Engineer: The target is a SnoaL-like domain-containing protein from Actinomycetes.

Target sequence: MATFEPTSDIDKHAELYAQVLNSGDAEALNALYTEDAIAVWEPDQPLTGAARKAALAEFLTMNPVMTAKTRESYVTGDTALLFVDWTMEIDTPDGRRSDSGVGVDVVRRGADGKWRHAVDSPYSGTK

Starting minibinder: SSEEEERAYFRAIVRSAAYGAAFLAEAPPELREKLRHAIKTGDIELIEEGIRIAKGHPGNPHARRLAEHLEKLLEAVKRRRAAQ

A model of the two together, with the target as the first chain:
């Protein structure tokens, strides 16, 4: 299995996230989040802390396959706002099913110079 | 449209699994496997049982959202079965 680490290149973060998600490695994927990160997988009810990690691990059991492409990237200091076009395919009772959307993500550069999700909001740019 | 219904089905599956995992973070492993099995199979009776379990734990901070998404999943599964 490939070994993945966060990147210092903001323009590679979204594609790296998809690669790590596709590997199924929950520990590696969690390393792409800040410890205090929130996941806004639906409006008004973010998943945080242990709940966020549990939800992500459960999602990986659906054998997801993701593509991601940064549409827009805005950087100020150690904060980035990304608009990310993504596709996602998962196992369901009726076979493989897919969805797509535009994520609006806040990404933070840590003391190690590496970018990690601080706010994971996969539908916020979707009309 | 049927595209909107497909997206709703996808999202109900994912959100039920996510809030189920959050709800069950400290639950016995057998309950977690039961909910996972219900979602992965689309088993109507098991989904209905999951809803009852979630509603029976109103003090759990994820219970309401879990119940809401399982209800959406249940409706989606019933609709898909009726169309087959």

Analyst: Every structure and binding outcome here is computed, not measured.

Engineer: What happens with V to A at position 14, in the binder's first helix?

Analyst: Predicted affinity decreases. V14 rests against the target's W41 and F59, while alanine reaches only F59. The binder's Y9 gains contacts elsewhere, but the smaller side chain probably leaves this aromatic patch underfilled.

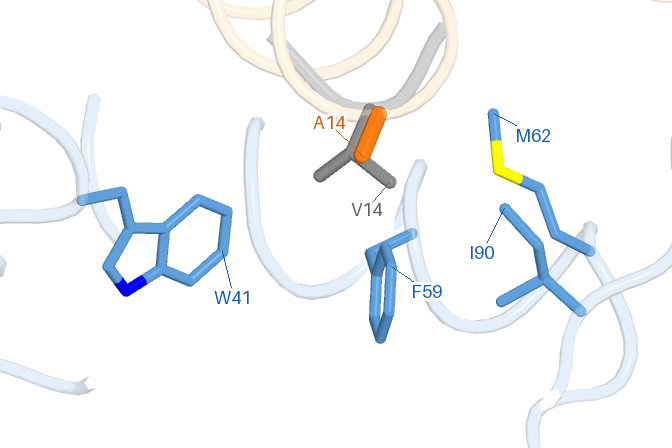
V to A at position 14 near target W41, F59, M62 and I90, with the old side chain gray, the new one orange and target residues blue. The close-ups each come from a single predicted structure, whose polar contacts are dashed; the description keeps to bonds found in a majority of the models.

Engineer: How about A to E at position 25, R to W at 36 and H to N at 69?

Analyst: This mutant is predicted to improve binding and becomes the running best. Loop position 25 gains a contact with target A54. In helix 2, W36 replaces a salt bridge to target E58 with a hydrogen bond, and in helix 4, N69 keeps the hydrogen bond to target E42 with less packing. No single change can take the credit.

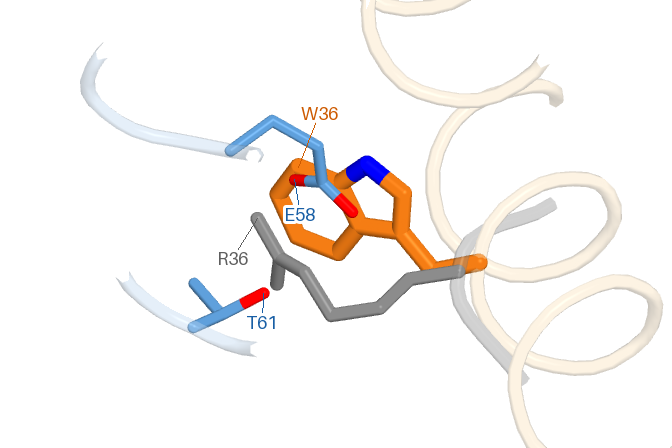
R to W at position 36, beside target E58 and T61.

Engineer: And E to P at position 6 with Y to L at 9?

Analyst: Together they are predicted to impair binding. Early in helix 1, E6 forms a salt bridge with target R97, which proline only grazes. Leucine lies against R97 but loses tyrosine's hydrogen bond to target D94. Either lost polar interaction could matter.

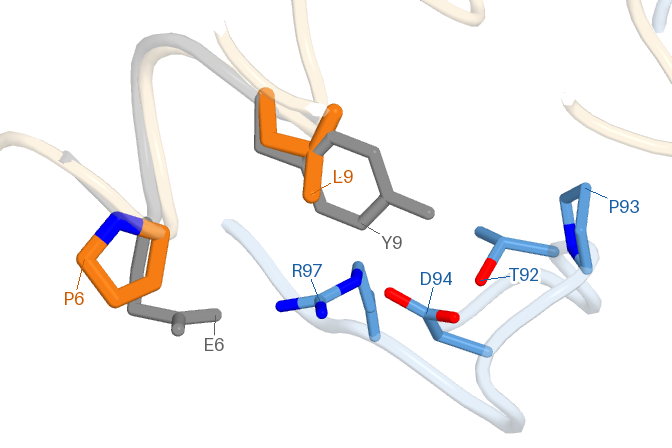
E to P at position 6 and Y to L at 9, near target T92, P93, D94 and R97.

Engineer: What about R to D at position 11 and A to L at 17, both in helix 1?

Analyst: Predicted affinity decreases sharply, and the binder cannot be placed reliably. R11 pairs with target D99 and leans on Y123, so aspartate might be repelled. Leucine might also crowd target E58 and M62, which A17 just brushes. Both explanations are tentative.

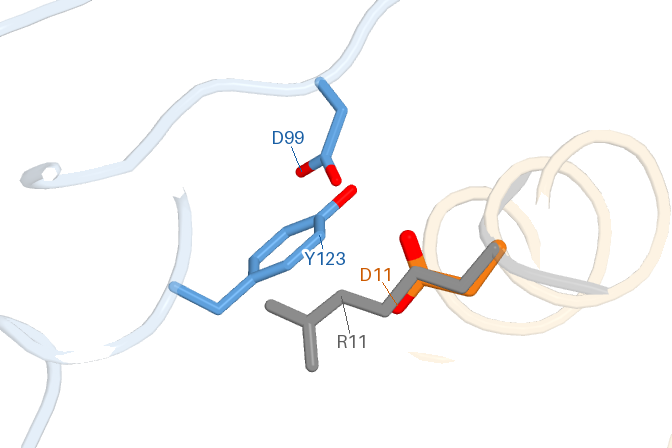
R to D at position 11 near target D99 and Y123, with the mutant overlaid on the earlier pose.

Engineer: Suppose we combine R to D at position 15 with E to V at 25?

Analyst: That is predicted to impair binding severely, again with no trustworthy placement. In helix 1, R15 hydrogen-bonds to the backbone of target W41 and lies against E42. Aspartate cannot donate that bond and may repel E42, though replacing E25, which touches target A54, could contribute.

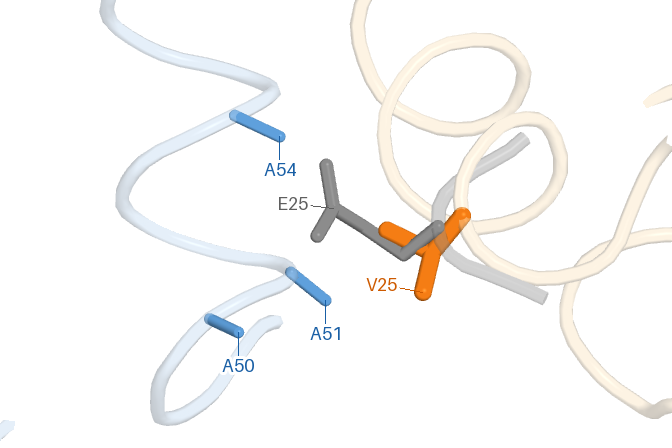
E to V at position 25 near target A50, A51 and A54, with the mutant overlaid on the earlier pose.

Engineer: What does A to P at position 21 do?

Analyst: Predicted affinity decreases greatly. Both residues touch target A54 and E58, so the contacts don't explain it. Proline lacks a backbone NH and may distort helix 1.

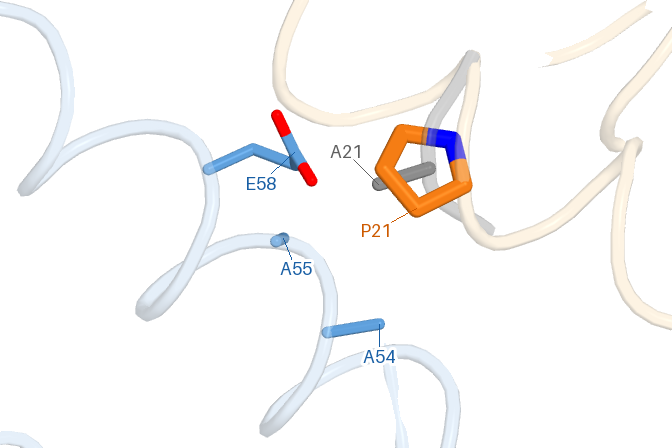
A to P at position 21, facing target A54, A55 and E58.

Engineer: How does R to Y at position 11 fare with E to D at 25?

Analyst: The pair is predicted to impair binding. Y11 stays against target Y123 but loses the salt bridge to D99, which the binder's R7 takes up. The shorter D25 hardly reaches target A50 and A54. Either change could be responsible.

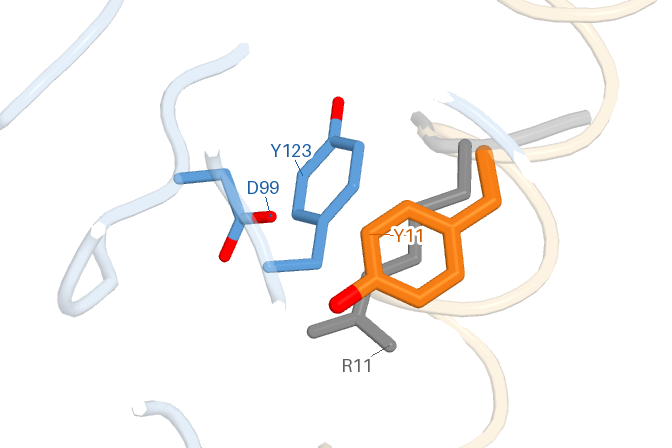
R to Y at position 11, beside target D99 and Y123.

Engineer: And R to Q at position 11 with E to N at 26?

Analyst: Predicted affinity increases, making this the running best. Q11 keeps the contact with target Y123, and loop position 26 has no lasting target contact before or after. The binder's R7 and R32 gain salt bridges to target D99 and E58, while its W36 loses the hydrogen bond to E58. The salt bridge from position 11 appears dispensable, but neither change is isolated.

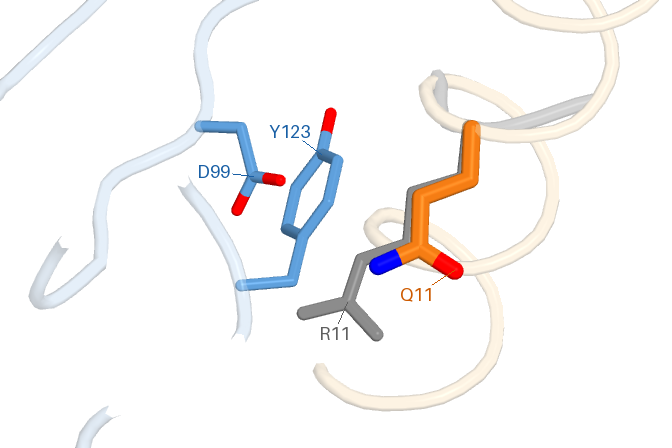
R to Q at position 11, beside target D99 and Y123.

Engineer: What follows from A to W at position 21 and W to K at 36?

Analyst: Predicted affinity decreases. W21 still meets target A54 and E58. K36 forms a salt bridge with E58 but gives up tryptophan's packing against E58, T61 and M62. The binder's E25 and R32 also lose contacts, perhaps because the bulk at 21 displaces them.

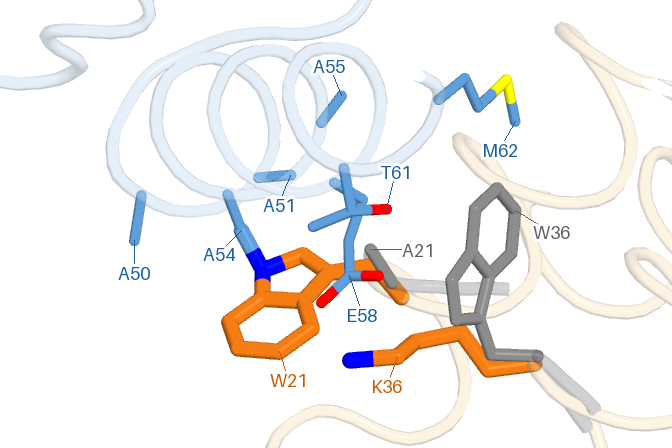
A to W at position 21 and W to K at 36, near target A50, A51, A54, A55, E58, T61 and M62.

Engineer: How about V to I at position 14 and K to R at 40?

Analyst: Predicted affinity is essentially unchanged, so the running best stays. Isoleucine keeps target W41 and F59 and adds I90. In helix 2, either basic residue only skims the target around T92 and P93. These conservative changes seem tolerated.

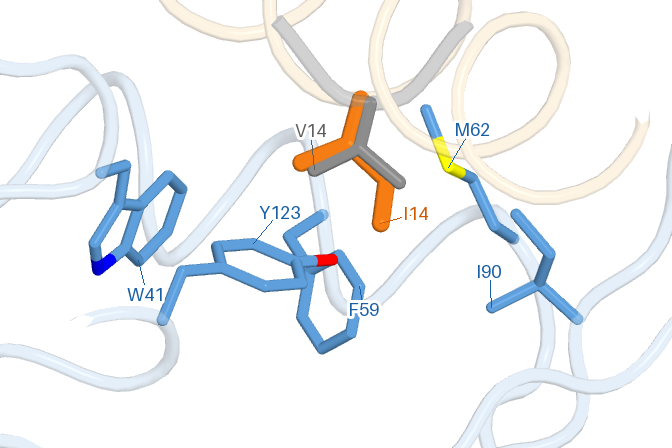
V to I at position 14, among target W41, F59, M62, I90 and Y123.

Engineer: What about R to K at position 7, in helix 1?

Analyst: Predicted binding holds level, and the change is not kept. Lysine preserves the salt bridge to target D99, packs against it and adds a hydrogen bond to the S100 backbone. Either positive side chain seems to serve.

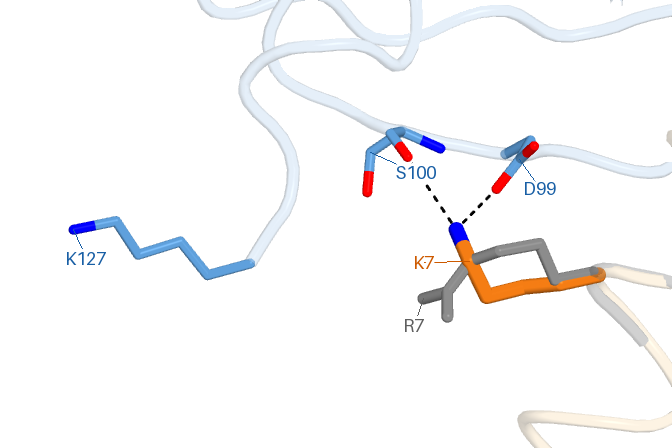
R to K at position 7, near target D99, S100 and K127.

Engineer: And R to K at position 7 together with R to N at 15?

Analyst: This mutant is predicted to impair binding. K7 again engages target D99 and S100, while N15 hydrogen-bonds to target E42 in place of the W41 backbone. Since K7 alone is neutral, position 15 is the likely cause, perhaps through losing arginine's reach and charge.

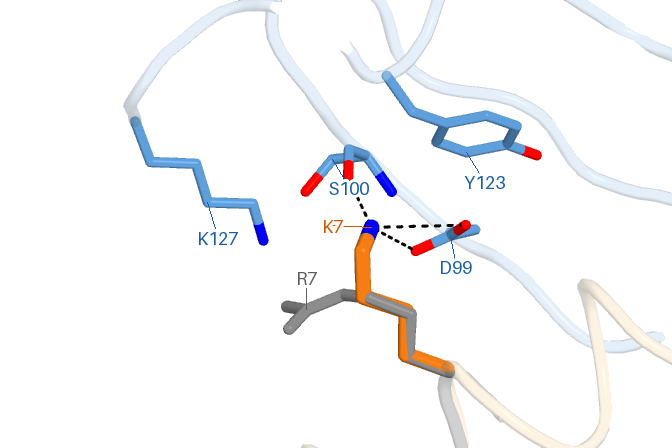
R to K at position 7, near target D99, S100, Y123 and K127.

Engineer: What happens with R to M at position 15 and T to Y at 41?

Analyst: Predicted affinity decreases steeply. M15 touches target W41 and E42 but cannot donate the backbone hydrogen bond. Binder position 41, in helix 2, only grazes target P93 either way. The binder's V14 also loses W41, and its R65 loses a salt bridge to E42. This again suggests R15 matters, though Y41 may contribute.

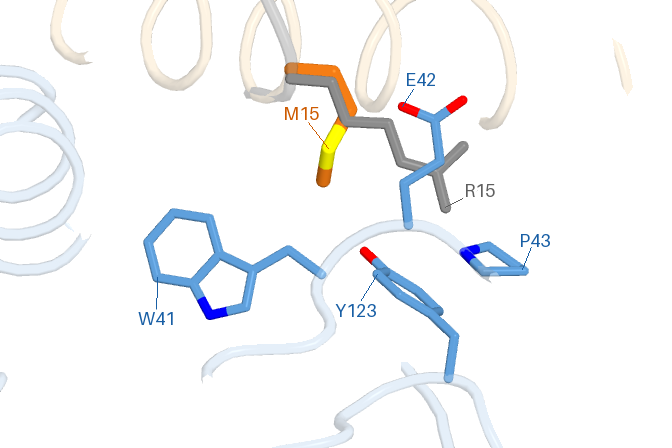
R to M at position 15, near target W41, E42, P43 and Y123.

Engineer: How does A to Y at position 21 fare?

Analyst: It is predicted to impair binding greatly. Alanine sits against target A54 and E58, whereas tyrosine finds no stable contact. The binder's E25 also loses target A50, and its R32 loses E58. The space probably suits a small side chain.

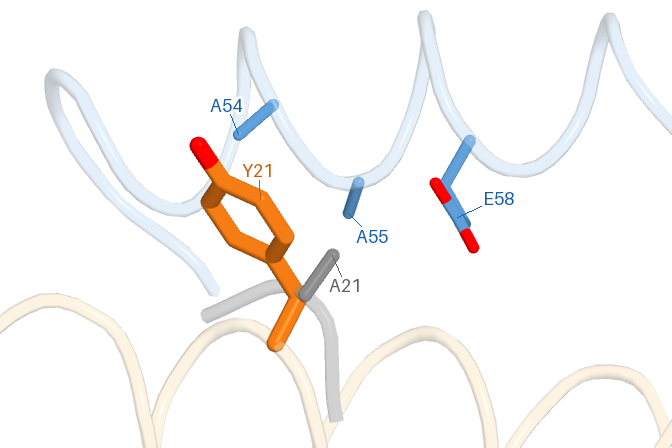
A to Y at position 21, facing target A54, A55 and E58.

Engineer: What about W to R at position 36?

Analyst: Predicted affinity increases greatly, and this becomes the running best. Restoring the starting arginine gives up target M62 but keeps packing against E58 and T61 and adds a salt bridge to E58. Combining charge with packing may be its advantage, since lysine offered only the bridge. The earlier gain with W36 may therefore have come from the accompanying changes.

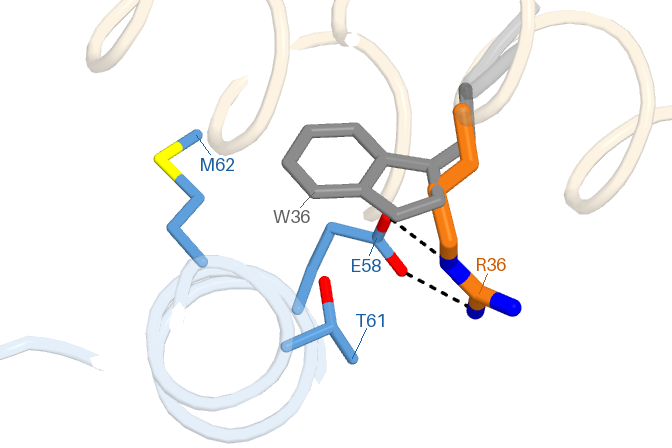
W to R at position 36, beside target E58, T61 and M62.

Engineer: And A to L at position 18, in helix 1?

Analyst: Predicted affinity stays about the same, so A18 remains. Leucine keeps target W41 and also reaches A55 and F59. There seems to be room here, but filling it brings no predicted gain.

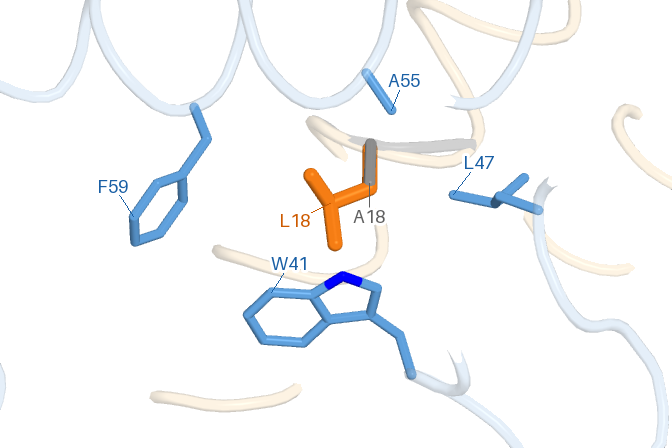
A to L at position 18, among target W41, L47, A55 and F59.

Engineer: How about Y to F at position 19, A to L at 22 and R to Y at 36?

Analyst: The combination is predicted to impair binding severely. In helix 1, F19 lacks the hydroxyl that bonds to the backbone of target Q45, and it loses L47. L22 touches target A51 as alanine does. Y36 loses target T61 and the salt bridge to E58, and the binder's A21 and E25 also lose contact. The blame cannot be divided among the three.

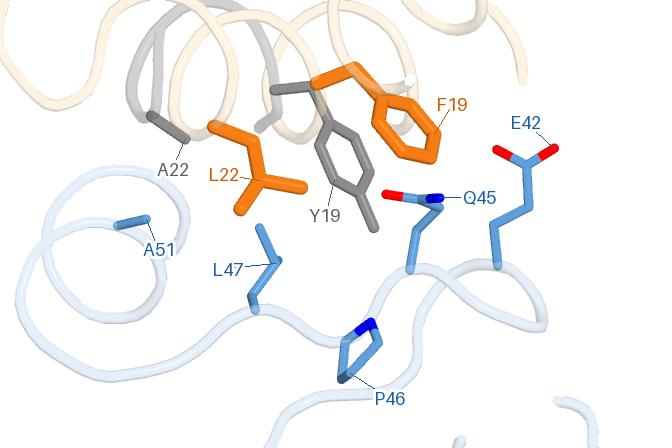
Y to F at position 19 and A to L at 22, near target E42, Q45, P46, L47 and A51.

Engineer: What does A to V at position 21 do with K to I at 40 and R to F at 80?

Analyst: Predicted affinity decreases sharply, and the binder adopts a different pose. V21 leaves target A54 and E58 for F83. I40 trades lysine's hydrogen bond to the target's T61 backbone for contacts with its T79, A80 and L81. In helix 4, F80 loses the salt bridge to target D94 and finds no regular partner. Crowding at 21 or the lost polar contacts could explain the move.

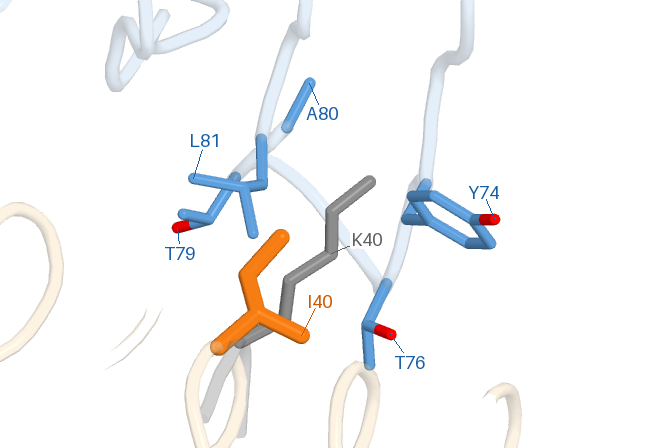
K to I at position 40 near target Y74, T76, T79, A80 and L81, with the old binder overlaid on the new pose.

Engineer: Which design is best overall?

Analyst: The one carrying R to Q at position 11, A to E at 25, E to N at 26 and H to N at 69, with R36 restored. Its modelled interface is confident, and its predicted affinity is far above the start's.

Final sequence: SSEEEERAYFQAIVRSAAYGAAFLENAPPELREKLRHAIKTGDIELIEEGIRIAKGHPGNPHARRLAENLEKLLEAVKRRRAAQ

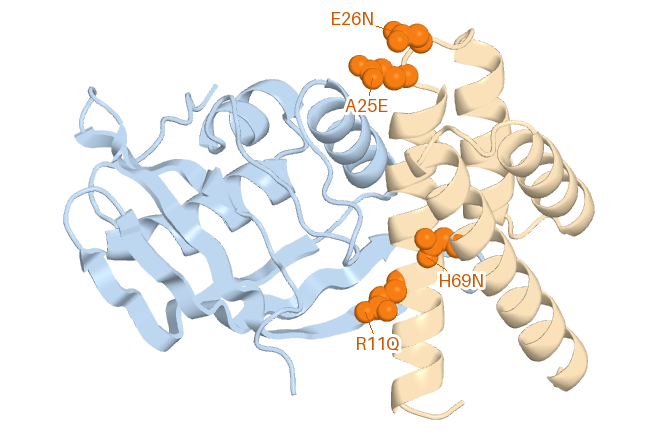
The whole final complex, with the target pale blue, the binder pale orange and side chains that differ from the start as orange spheres.

Engineer: What does this target want from a binder?

Analyst: The predictions favor a first helix with a hydrophobic face. The binder's F10 lies against target M88 and I90, and its I13 against M62 and T92, though neither is varied here. Position 14 suits valine or isoleucine against target W41 and F59. Position 18 accepts alanine or leucine, while 21 does best as alanine.

Around that face, they favor polar partners: R36 for target E58, R15 for the W41 backbone, and arginine or lysine at 7 for D99. The binder's E6, Y9, Y19, K40 and R80 also make polar contacts that look worth keeping, and Q11, E25, N26 and N69 belong to improving combinations, but all these are changed only in groups.

The predictions argue against proline or bulk at 21, shrinking 14, replacing R15 and, more tentatively, putting acidic side chains at 11 or 15, next to the target's D99 and E42. Extra contacts alone do not ensure better predicted binding.